# Nanobody design against archaeal ribosomal protein L14e

Target, 50S ribosomal protein L14e: MFKPGLICRKTAGQEKGRVCIVLDVKDNLATIDGYVRKRKCNIGHLEPLASVELPNGASHEDILVLLEASGFKNGGIDKKKKAMKERWKKKSKAR

Starting nanobody (both chains are numbered sequentially, without an antibody scheme): QVQLQESGGGLVQAGGSLRLSCAASGNPVSNYYMGWYRQAPGKEREFVAAILKNGGTAYADSVKGRFTISRDNAKNTVYLQMNSLKPEDTAVYYCASLRDGYWGQGTQVTVSS

Co-folded model of the target and the binder:
């Protein structure tokens, strides 16, 4: 269910793959911000990943802080890619 | 720079409550994004709650409705009220500044069945 605080990945457009938070929903359009430009986006182009409770009036900086705290950093690289990258690093150090 | 010290951890039965405190010195806590993280044995550290500079709050889904973060600027202290505790809440709880890398030493919370 698309609602404020839903953390999503964009599935289409120039910012495909980038992670954002839904700020508001009207009909089929979500206002999003995060590792994307703040804009309205069709909810059909958003993949739900996680959720946080958002306060009113969150700034862009607030949104980025919450995304990082929730484990989404590096411009929106998902946890699966991050976990694989970390395993590679540990394998190299163990040599 | 800010120094953080947690207190209020302990052993509690499932369904019980605890209140964690994070006393800060050096700078006002209102200048920082403050939050709580937790780490259970063998698991990665995970986000629990944050309080933004303007006082707005955010929570991980796993604690929503049970935990409340708050801030008392006069006492320069951040709190985590934990209600309806479950064994899976057992962890070391850390107070932190989310952007600036200041961390407390952590306080153990153990929830028994």
């Amino acid at each position: 269910m698309f609602k404020p605080g839903l953390i999503c990945r964009k599935t289409a457009g120039q910012e495909k793959g980038r992670v954002c938070i839904v700020l508001d929903v009207k009909d089929n359009l979500a206002t999003i911000d995060g590792y994307v430009r703040k804009r309205k986006c069709n909810i059909g182009h958003l993949e739900p990943l996680a959720s946080v409770e958002l306060p009113n009036g969150a700034s862009h900086e607030d949104i980025l802080v919450l995304l990082e705290a929730s484990g989404f950093k590096n411009g929106g690289i998902d946890k699966k890619k991050k976990a694989m990258k970390e395993r590679w690093k540990k394998k190299s150090k163990a040599r | 720079q800010v120094q953080l010290q947690e207190s209020g951890g302990g052993l509690v039965q499932a369904g019980g409550s605890l209140r964690l405190s994070c006393a800060a010195s050096g700078n006002p806590v209102s200048n920082y994004y403050m939050g709580w993280y937790r780490q259970a044995p063998g698991k990665e550290r995970e986000f629990v709650a944050a309080i933004l500079k303007n006082g707005g709050t955010a929570y991980a889904d796993s604690v929503k409705g049970r935990f409340t973060i708050s801030r008392d600027n006069a006492k320069n202290t951040v709190y985590l009220q934990m209600n309806s505790l479950k064994p899976e809440d057992t962890a070391v709880y850390y107070c932190a500044s989310l952007r600036d890398g200041y961390w407390g030493q952590g306080t153990q919370v153990t929830v028994s069945s």

All structures and binding effects here are computed predictions that only experiments could confirm.

## CDR2 and the target's loop

The first candidate puts tyrosine in place of the nanobody's Gly56 and underperforms the starting design in silico. Glycine only grazes target Pro55, while the ring rests against both Pro55 and Asn56. However, the pose shifts and binder Arg99 loses its salt bridge to target Glu61, which may outweigh the added packing. The starting design remains the template, the best design so far and the base for further changes.

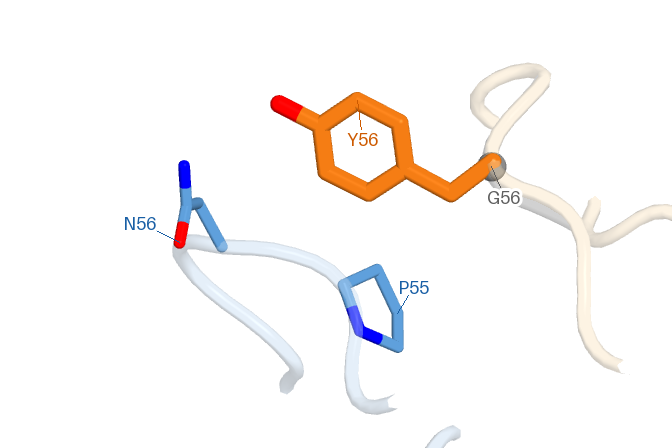
Tyrosine in place of Gly56 near target Pro55 and Asn56, with the old binder overlaid on the new pose, the old residue gray, the new orange and the target's blue. In every panel, a dashed line is a polar contact in that particular model; a bond that most other predictions lack is treated as absent in the text.

The next candidate combines tyrosine in place of Gly56, serine in place of Ala58 and arginine in place of Tyr59. It outperforms the template by a wide margin in silico and replaces it. In a shifted pose, Tyr56 contacts target Asn56. Ser58 keeps alanine's packing on target Leu66, adds Pro55 and hydrogen-bonds to the backbone of Glu53. Where Tyr59 hardly reached the target, Arg59 grips that same glutamate through backbone hydrogen bonds and a salt bridge. Binder Asp61 also gains a hydrogen bond to target Ser51. The bonds to Glu53 plausibly drive the gain, though this candidate cannot apportion credit.

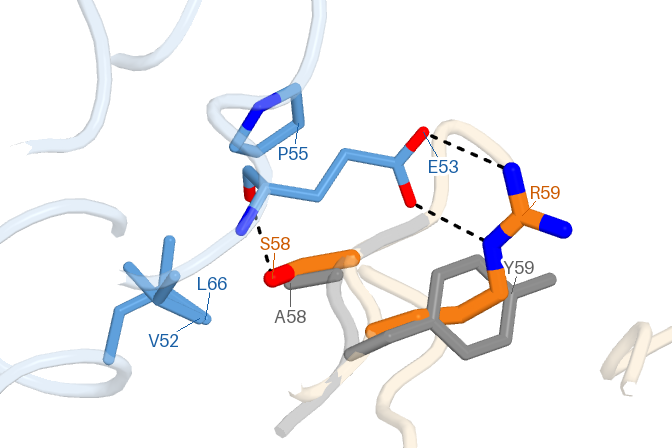
Serine in place of Ala58 and arginine in place of Tyr59, with target Val52, Glu53, Pro55 and Leu66.

## Across the three CDRs

With aspartate in place of Gly101 in CDR3, the candidate matches the template in silico. Neither residue makes steady contact with the target, which probably explains the indifference. Glycine stays.

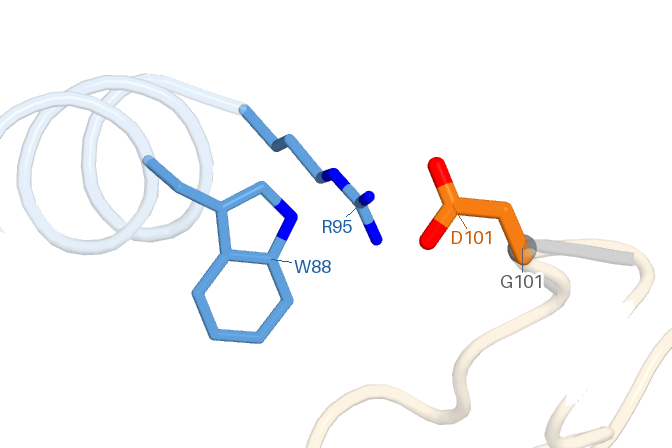
Aspartate in place of Gly101, with target Trp88 and Arg95 and the old binder overlaid on the new pose.

Threonine in place of Leu52 in CDR2 underperforms badly in silico. Leucine spans target Pro55 in the loop and Asp62 in the helix, but threonine reaches only Asp62, and binder Lys64 leaves target Glu53. The shorter, more polar side chain seems to fill this space poorly, so leucine is kept.

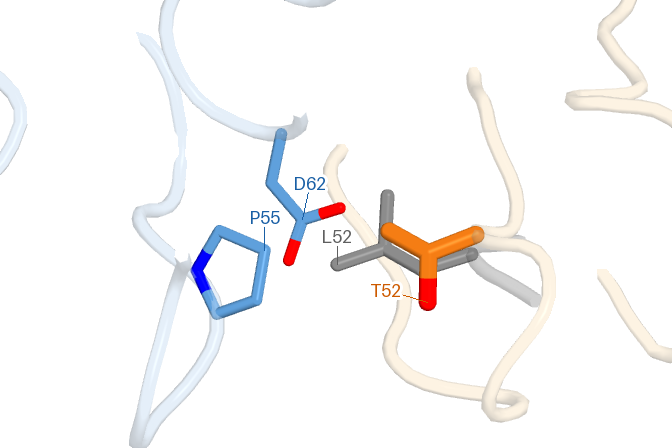
Threonine in place of Leu52, with target Pro55 and Asp62.

Restoring tyrosine in place of Arg59 yields a candidate that greatly underperforms in silico. Arginine's salt bridge and hydrogen bonds to target Glu53 give way to a glancing touch, and binder Ser58 loses its packing on target Pro55 and Leu66. New contacts elsewhere do not compensate, suggesting that Arg59 anchors this stretch of CDR2. It stays in the template.

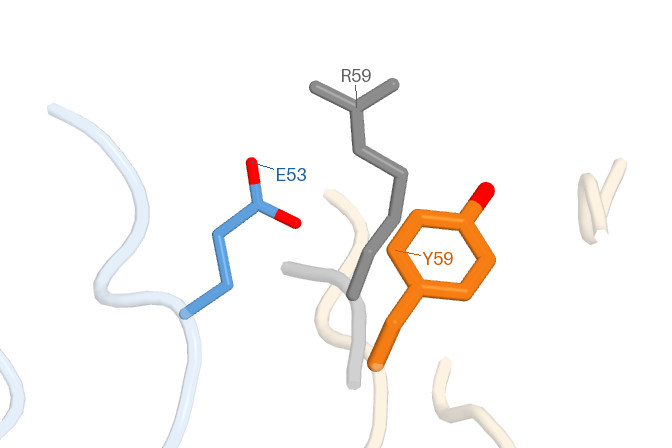
Tyrosine in place of Arg59, with target Glu53.

In CDR1, asparagine in place of Tyr33 outperforms the template in silico and is carried forward. Tyrosine covers target Glu61, Asp62 and Val65 and hydrogen-bonds to Asp62, whereas asparagine touches only Val65. Binder Leu52 and Ser58 lose contact with target Pro55, but Leu52 gains Val65, Asn54 bonds to target Asp62, and framework Tyr37 bonds to the backbone of target Ala69. Removing the ring may let these residues settle against the helix.

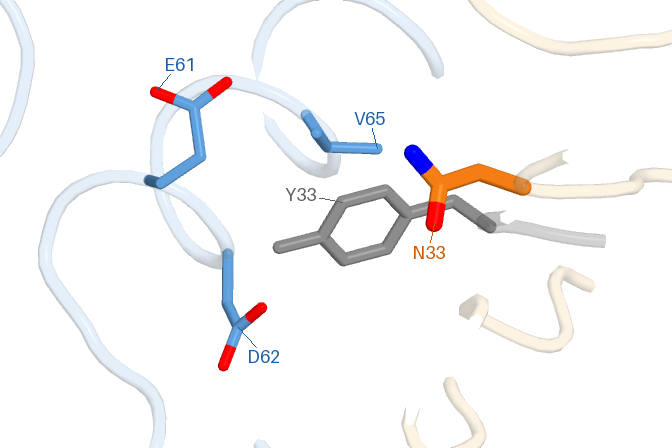
Asparagine in place of Tyr33, with target Glu61, Asp62 and Val65.

## Binder positions 56, 59 and 99

A candidate with glycine in place of Tyr56 and tyrosine in place of Arg59 underperforms sharply in silico and is dropped. Glycine gives up the ring's packing on target Pro55, Gly57 and Ala58. Tyr59 keeps the backbone-to-backbone hydrogen bond with target Glu53, but loses arginine's other hydrogen bond and its salt bridge.

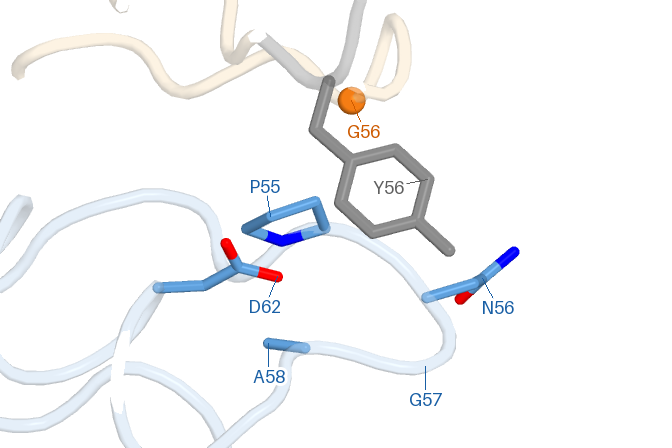
Glycine in place of Tyr56, with target Pro55, Asn56, Gly57, Ala58 and Asp62.

Glycine in place of Tyr56 on its own performs on a par with the template in silico. The loop packing again disappears, as do binder Leu52's contact with target Val65 and Asn54's bond to target Asp62. These contacts appear dispensable, which points to the loss of Arg59 as the previous candidate's problem. The template keeps Tyr56.

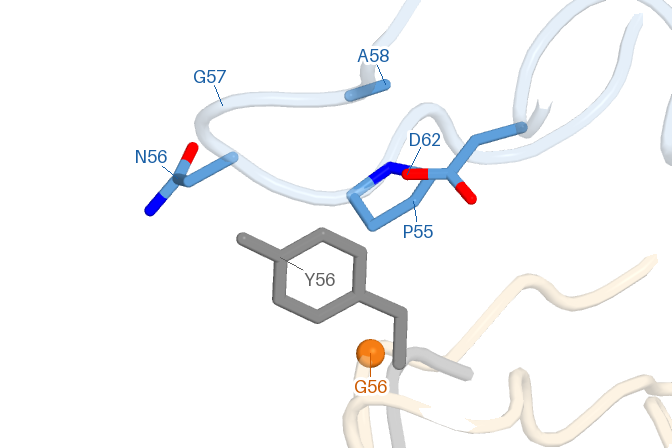
Glycine in place of Tyr56 as a single change, with target Pro55 through Ala58 and Asp62.

Lysine in place of Arg59 strongly underperforms in silico. It retains the positive charge and the backbone pairing with target Glu53, yet lies against the glutamate without the salt bridge or the additional hydrogen bond. Arginine's longer reach and broad guanidinium group seem to matter beyond charge alone, and it is retained.

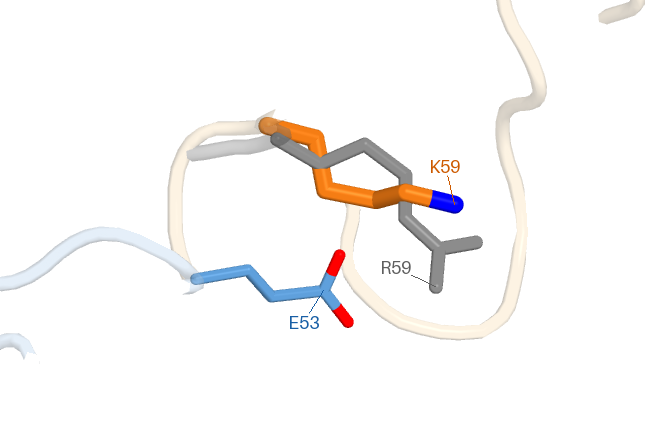
Lysine in place of Arg59, with target Glu53.

With glutamate in place of Arg59, the candidate underperforms by a large margin in silico and is set aside. Only the backbone pairing with target Glu53 survives, and binder Lys64 loses contact with that residue. An acid cannot replace the salt bridge and may also repel Glu53.

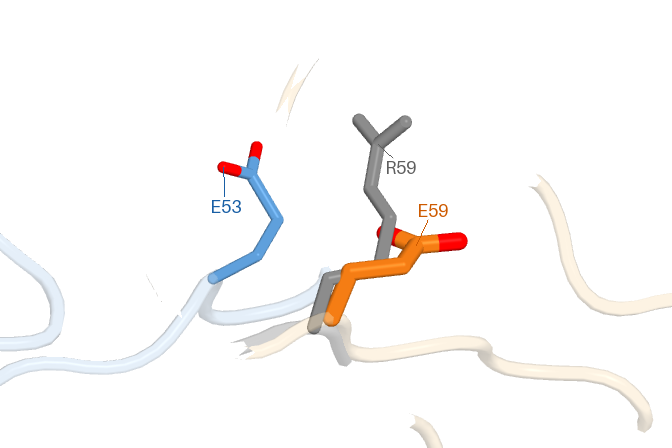
Glutamate in place of Arg59, with target Glu53 and the old binder overlaid on the new pose.

Lysine in place of Tyr56 comes next, together with glutamine in place of Arg99. The pair outperforms in silico and enters the template. Lys56 keeps the packing on target Pro55 and Ala58, loses Gly57 and adds a hydrogen bond to the backbone of Asn56. In CDR3, Gln99 still rests on target Val65 and Glu68, but trades arginine's salt bridges with Glu61 and Glu68 for a hydrogen bond to Glu68. Either change could be responsible, and the gain suggests that these salt bridges are not essential.

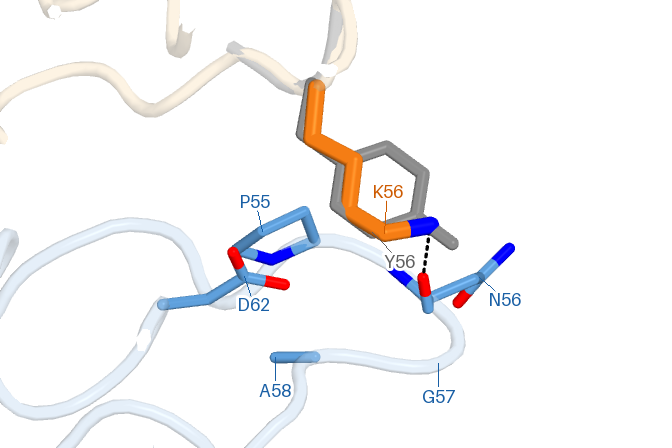
Lysine in place of Tyr56, with target Pro55, Asn56, Gly57, Ala58 and Asp62.

Three reversions follow: alanine in place of Ser58, tyrosine in place of Arg59 and arginine in place of Gln99. In silico, this candidate underperforms severely and is discarded. Ala58 still touches target Leu66 but has no hydroxyl for the backbone of Glu53, where Tyr59 keeps only the backbone pairing. Arg99 regains a salt bridge to target Glu68, apparently too little to offset the weakened hold on Glu53.

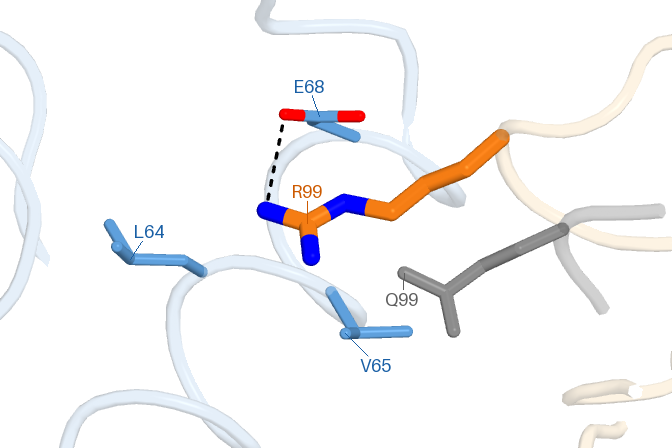
Arginine in place of Gln99, with target Leu64, Val65 and Glu68.

## CDR2 between the loop and the helix

Glutamine in place of Leu52, phenylalanine in place of Ser58 and glutamine in place of Arg59 together underperform greatly in silico, leaving the template unchanged. No reliable pose emerges, so the new contacts are unknown. The changes remove a hydrophobic side chain from target Asp62 and Val65, along with both side chains that bond to Glu53, but none can be blamed individually.

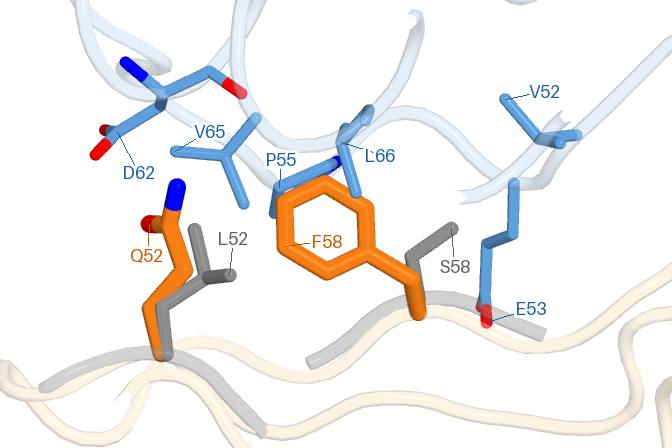
Phenylalanine in place of Ser58 and glutamine in place of Leu52, overlaid on the template's pose with target Glu53, Pro55, Asp62, Val65 and Leu66.

A single change, glutamine in place of Ser58, underperforms heavily in silico. Glutamine contacts target Pro55 as well as Leu66, but loses serine's hydrogen bond to the backbone of Glu53. Binder Lys56 also exchanges its loop contacts for a bond to the backbone of target Gly57 and a salt bridge with Asp62. The site seems to suit a short hydrogen-bond donor, and serine stays.

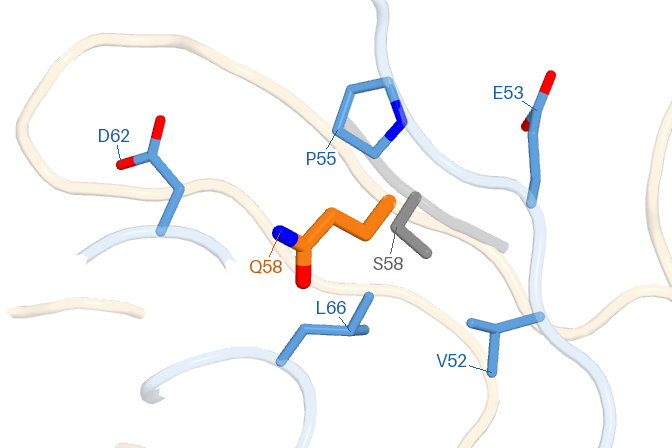
Glutamine in place of Ser58, with target Glu53, Pro55, Asp62 and Leu66.

Pairing tyrosine in place of Ser58 with lysine in place of Arg59 gives a candidate that underperforms by far in silico and is not kept. The ring lies against target Leu54, Pro55, Ala58 and Leu66 and hydrogen-bonds to Asp62. Yet serine's bond and arginine's salt bridge to target Glu53 are both gone. Lys59 is already costly alone, so the tyrosine's own effect is unclear, but its extra packing brings no rescue.

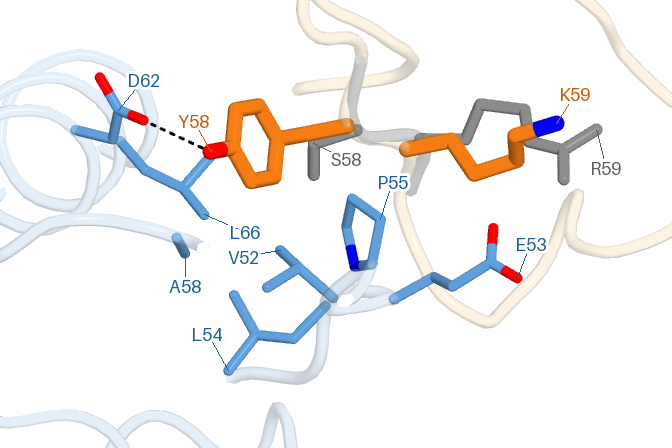
Tyrosine in place of Ser58 and lysine in place of Arg59, with target Glu53, Leu54, Pro55, Ala58, Asp62 and Leu66.

When isoleucine goes in place of Arg59, the candidate underperforms steeply in silico. Isoleucine keeps the backbone pairing and leans on target Glu53, but offers its carboxylate no partner, and binder Lys64 loses contact there too. Hydrophobic packing seems a poor substitute for the salt bridge, so arginine remains.

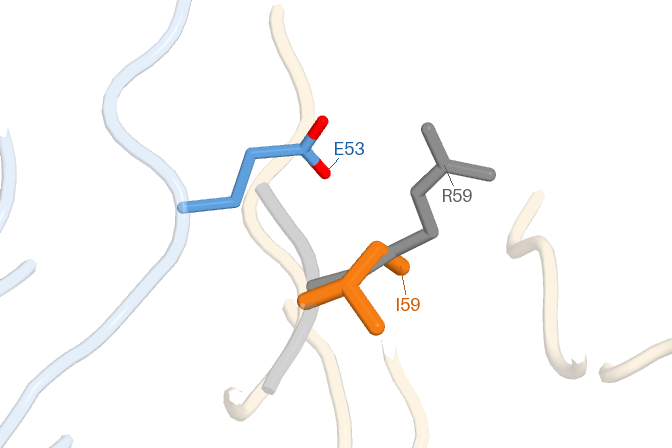
Isoleucine in place of Arg59, with target Glu53.

Asparagine in place of Ser58 plus valine in place of Arg59 underperforms by a wide margin in silico and is dropped. The pose is too uncertain to assign contacts. Both residues that held target Glu53 are replaced, and valine cannot form a salt bridge, which may explain the result.

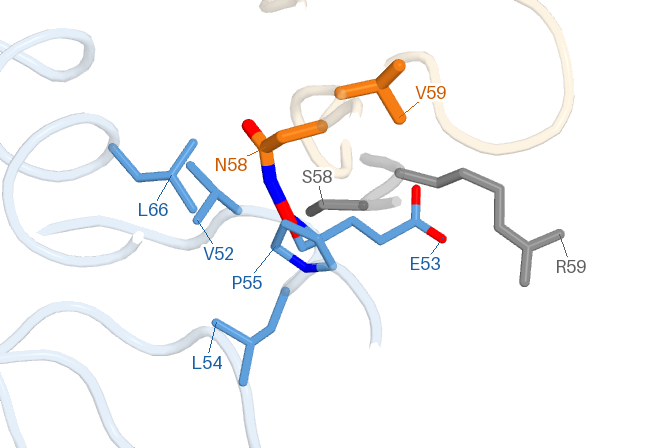
Asparagine in place of Ser58 and valine in place of Arg59, with target Val52, Glu53, Leu54, Pro55 and Leu66.

Another candidate carries glutamate in place of Leu52 and isoleucine in place of Thr57. It underperforms badly in silico, and the template stands. Leucine rests on target Asp62 and Val65, while threonine only brushes Pro55. An acid beside Asp62 could be unfavorable, but without a dependable pose or separate changes this is conjecture.

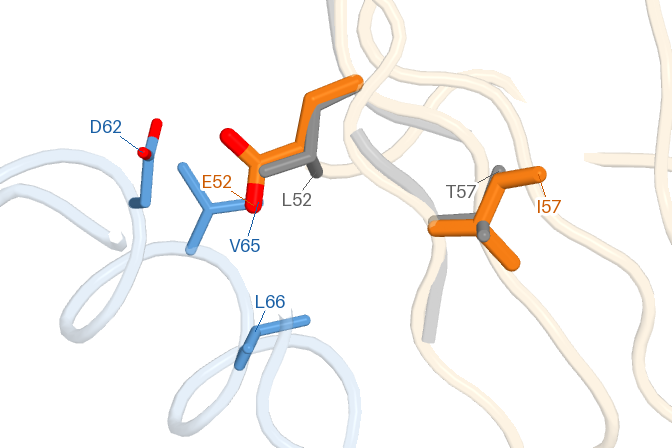
Glutamate in place of Leu52 and isoleucine in place of Thr57, overlaid on the template's pose with target Asp62, Val65 and Leu66.

With phenylalanine in place of Leu52 and tyrosine in place of Arg59, the candidate greatly underperforms in silico and is set aside. Phe52 keeps leucine's contacts with target Asp62 and Val65 and adds Leu66, while Tyr59 again retains only the backbone pairing with Glu53. Losing arginine could account for the whole drop, so phenylalanine's merit is unresolved.

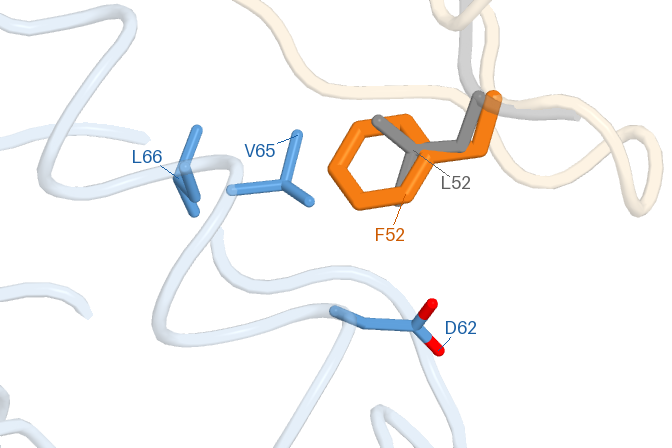
Phenylalanine in place of Leu52, with target Asp62, Val65 and Leu66.

## What this target wants from a binder

The best design carries Asn33, Lys56, Ser58, Arg59 and Gln99. It far outperforms the starting nanobody in silico, with a confidently predicted interface.

Final sequence: QVQLQESGGGLVQAGGSLRLSCAASGNPVSNYNMGWYRQAPGKEREFVAAILKNGKTSRADSVKGRFTISRDNAKNTVYLQMNSLKPEDTAVYYCASLQDGYWGQGTQVTVSS

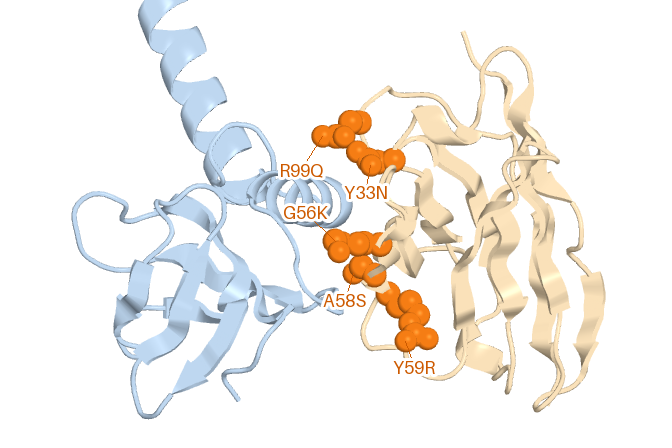
The final complex, with the target pale blue, the binder pale orange and side chains that differ from the start as orange spheres.

The predictions favor a precise hold on target Glu53. Binder position 59 needs arginine for the salt bridge and hydrogen bonds, as tyrosine, lysine, glutamate and isoleucine each fall far short. Position 58 favors a small serine that bonds to the backbone of target Glu53 while touching Leu66.

Against the target's helix, the predictions favor hydrophobic leucine at binder position 52 and asparagine over bulky tyrosine at 33. Lys56 on the target's loop and Gln99 beside target Glu68 are favored as a pair. Position 56 also tolerates glycine, and aspartate at 101 makes little difference.

The changes to avoid in these models are replacing Arg59, lengthening Ser58 to glutamine and shortening Leu52 to threonine. Extra packing never makes up for a weakened hold on target Glu53 in these candidates.